The surface this antibody covers lies at the end of a Pandoraea permease sequence, where a helix rich in lysine and arginine runs out into a short tail. Beside it are a loop and a tryptophan from earlier in the chain. Every structure here is computed, and every change in binding is a model's prediction rather than an observation.

Target sequence: MPLSPPDFIGILGAAFVVLAYFLNQTDRLSSGDWRFPAINLSGSALITVSLVYNPNPASLLIEIFWGAISLYGLQKTLRRASA

Starting antibody Fv: VH: QVQLPESGPRLVKPSETLSLTCSVSGEPITATYSTFTWIRQHPGKGLEWIGNINTFGIPNYSPSLKTRLTISIDTSKNQFYLRLNSATAADTAVYYCARVGPYKDEDGNLIYGMGVWGQGTTVTVSS VL: DIVMTQSPLSLPVTPGEPASISCRSSQSLEDLDGESDLDWYLQKPGQSPQLLIYLASNRFSGVPDRFSGSGSGTYFTLKISRVEAEDVGVYYCMQTFHFPRTFGQGTKVEIK

Numbering is sequential along each chain. Antibody residues are labelled heavy or light, and all others belong to the target. At the outset, the heavy chain covers Trp34, its neighbouring loop and Ala81, while acidic side chains of light CDR1 face Arg79 and Arg80. Both chains reach the tail, Ser82 and Ala83. Each mutant is compared with the template, the best design so far.

Light Asp31Glu is predicted to be damaging. The aspartate packs against Arg79 and forms salt bridges with it and Arg80, whereas the mutant cannot be placed confidently on the target. Glutamate keeps the charge but adds a methylene, suggesting that the position of the carboxylate matters.

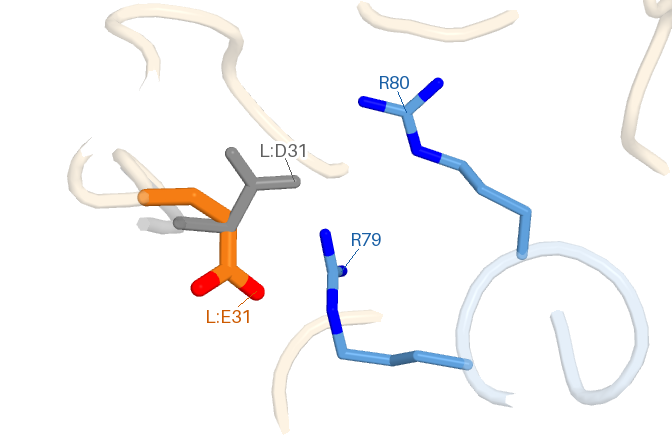
Light Asp31Glu is laid onto the template's pose near Arg79 and Arg80, with the old side chain gray, the new one orange and target residues blue. Here and below, any dashes link polar atoms that lie close in one sampled model; some don't hold up in repeat predictions, and the text doesn't count them.

The combination of heavy Tyr33Ile, light Leu32Trp and light Arg101Trp is predicted to be severely damaging. In the template, heavy Tyr33 lies against Trp34, Leu78 and Ala81, and light Leu32 grazes Tyr72. Light Arg101 hydrogen-bonds to the Ser82 backbone and rests on Ala83. No reliable pose emerges for the mutant. Losing a broad aromatic face, losing a flexible hydrogen-bond donor or adding bulk could each be responsible.

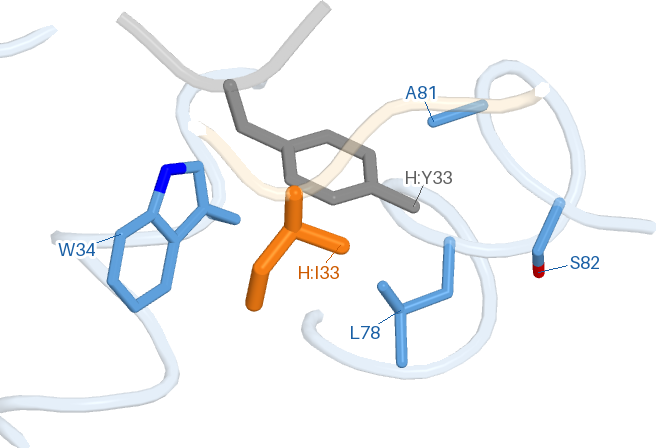
Heavy Tyr33Ile is shown with Trp34, Leu78, Ala81 and Ser82.

For light Asp31Gly, Thr96Met and Arg101Thr together, the prediction is severe damage, and the binding geometry is left uncertain. Glycine removes the carboxylate that pairs with Arg79 and Arg80. Methionine lengthens a side chain already touching Ala83, and threonine is probably too short to replace the arginine's bond to Ser82. These effects cannot be separated.

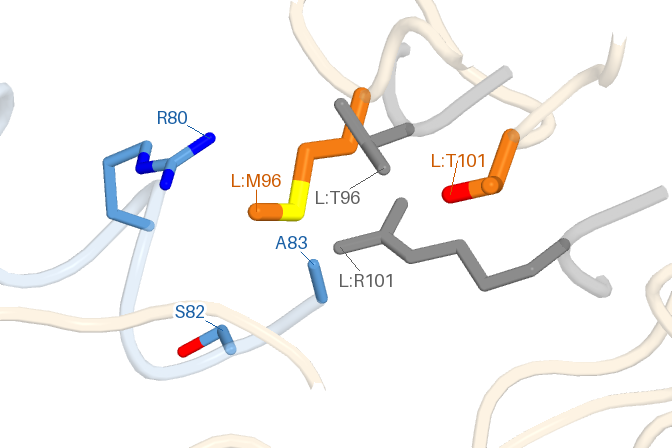
Light Thr96Met and Arg101Thr appear beside Arg80, Ser82 and Ala83.

Heavy Thr35Gln is predicted to be damaging. Threonine hydrogen-bonds to the Ala81 backbone and packs against Ser82, but with glutamine the model finds no convincing arrangement. Although an amide can also donate hydrogen bonds, it may reach too far for a backbone so close at hand.

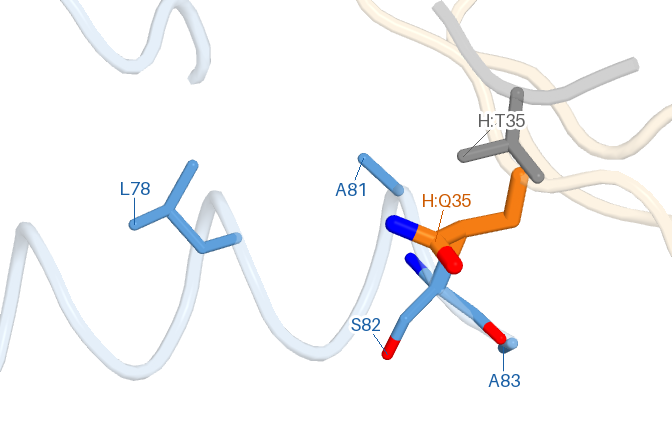
Heavy Thr35Gln is shown among Leu78, Ala81, Ser82 and Ala83.

With heavy Val100Arg, the predicted effect is highly damaging. Valine provides a compact nonpolar surface for Ala81 and Ala83, and the mutant has no dependable pose. A long, charged side chain probably crowds these alanines, and it brings positive charge toward an already basic segment.

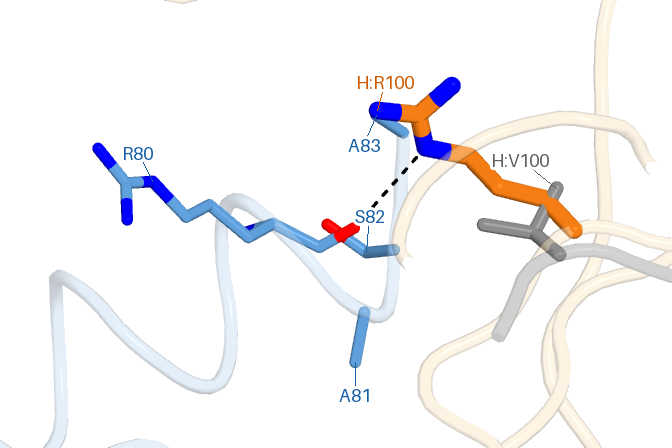
Heavy Val100Arg is drawn with Arg80, Ala81, Ser82 and Ala83.

Light Phe99His is predicted to be tolerated, with essentially no change. Phenylalanine only brushes Ser82, and histidine makes no lasting contact, so little seems to be at stake in this exchange of rings. The starting design remains the template.

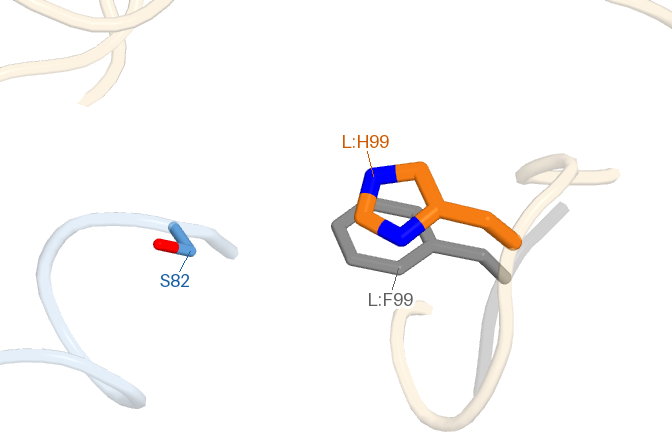
Light Phe99His is shown next to Ser82.

Heavy Asp107Asn and Gly108Arg, combined with light His98Tyr, are predicted to be advantageous. None of these positions touches the target steadily, before or after. Elsewhere, heavy Asn52 gains a hydrogen bond to the Ser82 backbone, and light Asp31 now packs against Tyr72 and hydrogen-bonds to it. Light Asp33 gives up its side-chain bond to Tyr72 and its packing on Lys76. The benefit may be indirect, and no single mutation can be credited. All three enter the template.

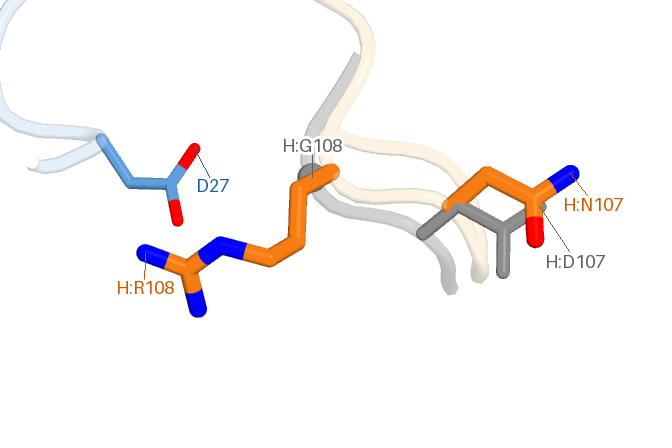
Heavy Gly108Arg and Asp107Asn are shown with Asp27.

On this background, light Phe97Gln is predicted to be damaging. The ring's packing against Arg79 gives way to a hydrogen bond with the same residue, while heavy Leu110 gains contact with Gly32. An aromatic face can shelter much of an arginine side chain, and an amide that must give up water to bond is apparently a poor substitute.

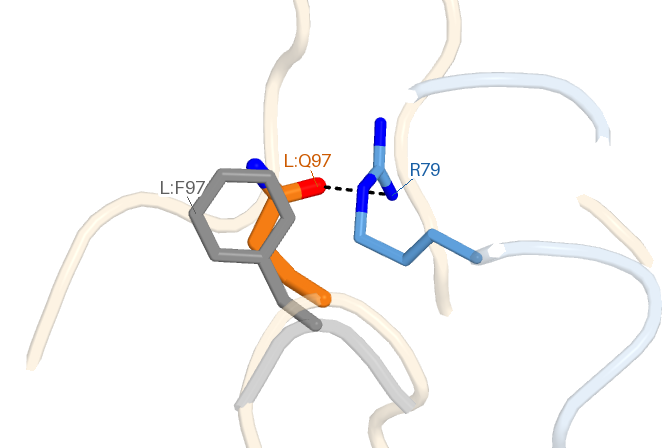
Light Phe97Gln is drawn beside Arg79.

A mutant carrying heavy Thr32Ser, Arg108Gly and Gly115Asp is predicted to be damaging. Neither the old nor the new residues hold a steady contact, although heavy Tyr112 loses its packing on Ala81 and heavy Leu110 picks up Gly32. These shifts do not clearly explain the result. Because the return to glycine comes with other mutations, it does not isolate the value of heavy Arg108.

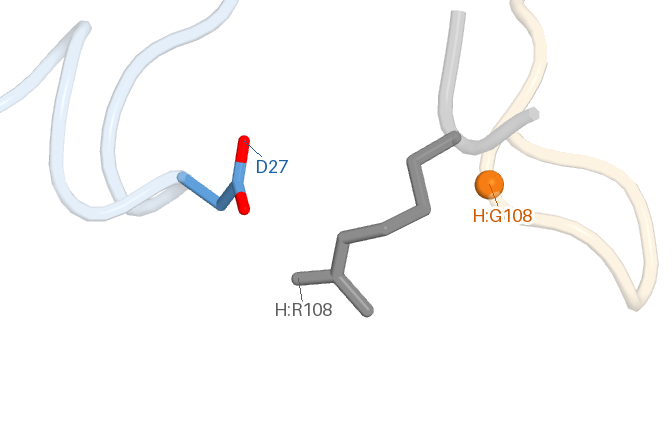
Heavy Arg108Gly is shown with Asp27.

The model predicts that light Asp31Tyr is damaging. Tyrosine packs against Arg79 but forfeits the aspartate's salt bridges to Arg79 and Arg80 and its contacts with Tyr72. Nearby, light Asp33 regains packing on Lys76, and light Phe97 trades its packing on Arg79 for a bond through its own backbone. Heavy Asn52 loses its bond to Ser82, and light Asp37 its packing on Arg80. Taken with the glutamate result, this suggests that the site needs both negative charge and a short reach.

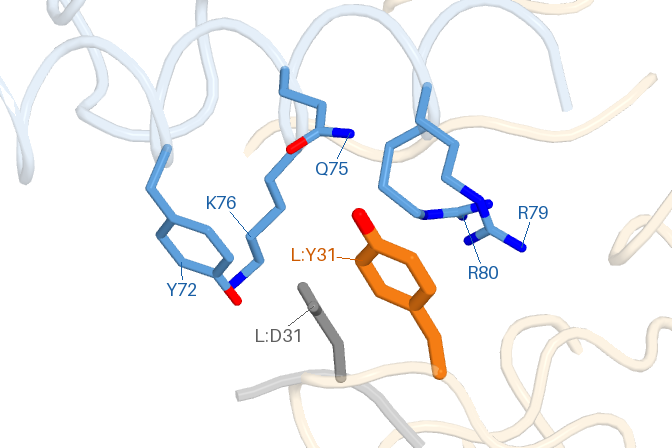
Light Asp31Tyr is shown among Tyr72, Gln75, Lys76, Arg79 and Arg80.

Light Asp33Glu is predicted to be severely damaging. Glutamate retains the salt bridges with Lys76 and Arg80 and adds packing on Lys76, but the hydrogen bond from this residue's backbone to Tyr72 disappears. Light Asp31 also loses hold of Tyr72, and light Asp37 no longer packs on Arg80. The longer side chain may preserve its charge pairing at the cost of displacing the loop.

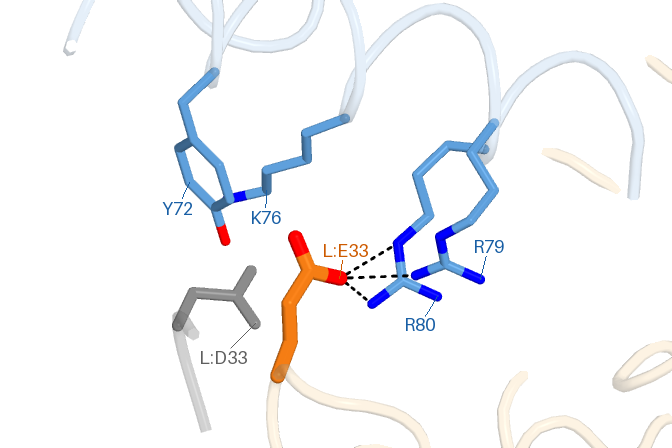
Light Asp33Glu is drawn with Tyr72, Lys76, Arg79 and Arg80.

Heavy Gly113Val is predicted to be advantageous. Glycine has no steady contact, and valine only skims Arg80, but their neighbours change more. Heavy Ile111 now packs on Arg80, while heavy Tyr112 hydrogen-bonds to the Trp34 backbone and, through its own backbone, to Arg80. Light Asp33 and Asp37 lose their contacts with that arginine. Valine restricts backbone motion and may steady heavy CDR3 in a useful shape. The mutation is carried forward.

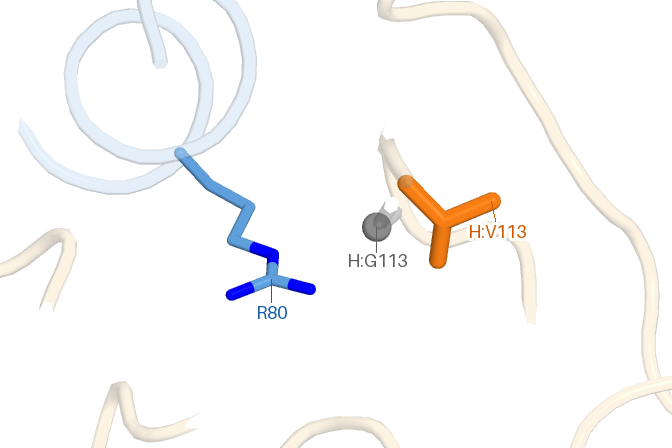
Heavy Gly113Val is shown beside Arg80.

For heavy Ile111Tyr, the predicted effect is advantageous. Isoleucine packs on Arg80, whereas tyrosine has no persistent target contact. Heavy Tyr112 also releases Arg80, and heavy Asn52 loses a bond to the Ala83 backbone. In return, light Asp33 and Asp37 recover their salt bridges to Arg80, with light Asp37 packing against it again. The gain plausibly comes from returning the arginine to its acidic partners while heavy Tyr112 keeps its bond to Trp34. This mutant becomes the template.

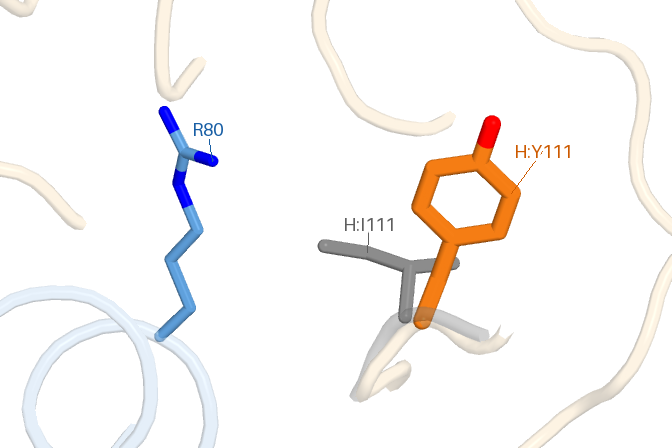
Heavy Ile111Tyr is drawn near Arg80.

Light Leu32Met is predicted to be highly damaging. Leucine now packs against Tyr72, and replacing it leaves the complex without a trustworthy pose. Both side chains are hydrophobic, so leucine's compact, branched shape may be what counts, either against the ring or in supporting the aspartates on each side.

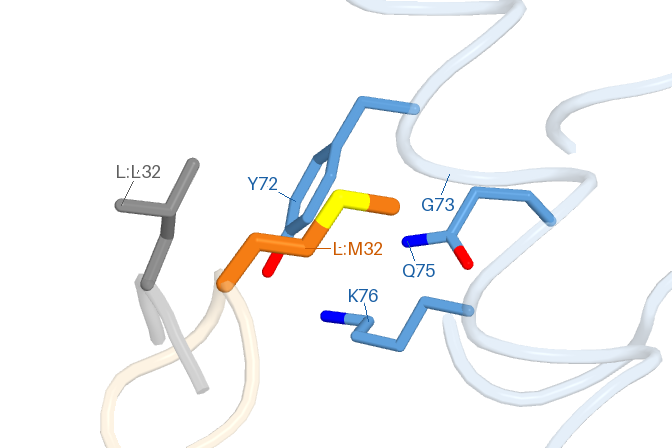
Light Leu32Met is laid onto the template's pose beside Tyr72, Gly73, Gln75 and Lys76.

Severe damage is predicted for light Asp33His. Aspartate pairs with Lys76 and Arg80 while its backbone bonds to Tyr72, but the histidine mutant cannot be positioned with confidence. Imidazole is larger and lacks the negative charge. Since glutamate also fares badly here, size and charge probably both matter.

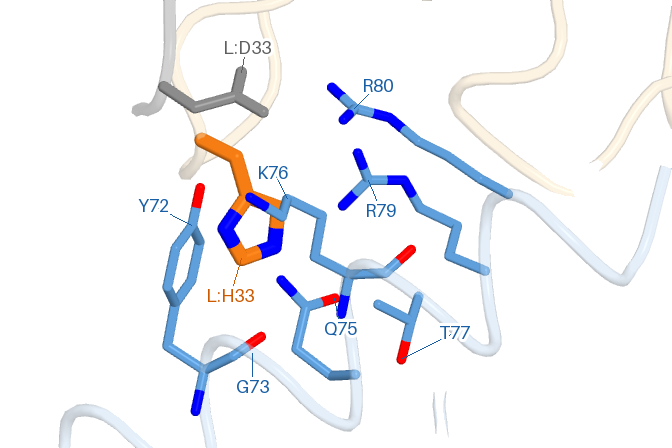
Light Asp33His is laid onto the template's pose among Tyr72, Gly73, Gln75, Lys76, Thr77, Arg79 and Arg80.

The best design carries heavy Asp107Asn, Gly108Arg, Ile111Tyr and Gly113Val, together with light His98Tyr. It is predicted to be far better than the start and has a confidently modelled interface. In that complex heavy Arg108 forms a salt bridge with Asp27, a contact not steadily present when the mutation first appears.

Final antibody Fv: VH: QVQLPESGPRLVKPSETLSLTCSVSGEPITATYSTFTWIRQHPGKGLEWIGNINTFGIPNYSPSLKTRLTISIDTSKNQFYLRLNSATAADTAVYYCARVGPYKDENRNLYYVMGVWGQGTTVTVSS VL: DIVMTQSPLSLPVTPGEPASISCRSSQSLEDLDGESDLDWYLQKPGQSPQLLIYLASNRFSGVPDRFSGSGSGTYFTLKISRVEAEDVGVYYCMQTFYFPRTFGQGTKVEIK

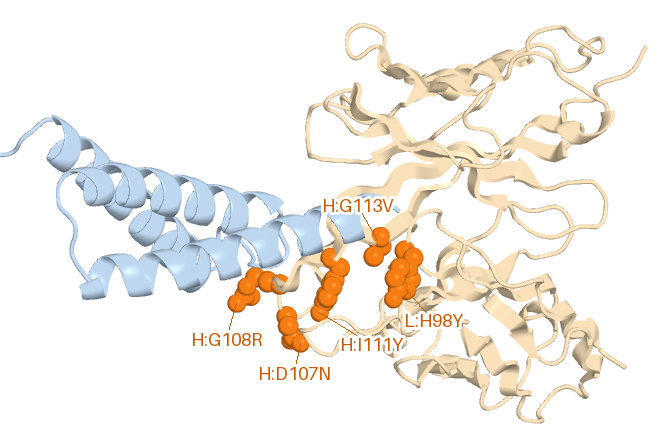
The whole final complex is shown with the target pale blue, the antibody pale orange and side chains that differ from the start as orange spheres.

Against this target, the predictions favor short acidic side chains facing Lys76, Arg79 and Arg80, supplied by light Asp31, Asp33 and Asp37. They also favor the branched light Leu32 against Tyr72 and the aromatic light Phe97 against Arg79. The tail suits compact partners, polar at heavy Thr35 and nonpolar at heavy Val100. Heavy Asn52 and light Arg101 bond to its backbone, and heavy Tyr33, Phe56 and Tyr112 engage Trp34, though none of these is tested alone.

The predicted gains come from positions with little direct contact, chiefly in heavy CDR3, where valine at 113 and tyrosine at 111 seem to act through their neighbours. The predictions argue against lengthening or neutralizing light Asp31 and Asp33, crowding the tail with long side chains, and assuming that a chemically similar residue will fit the same space.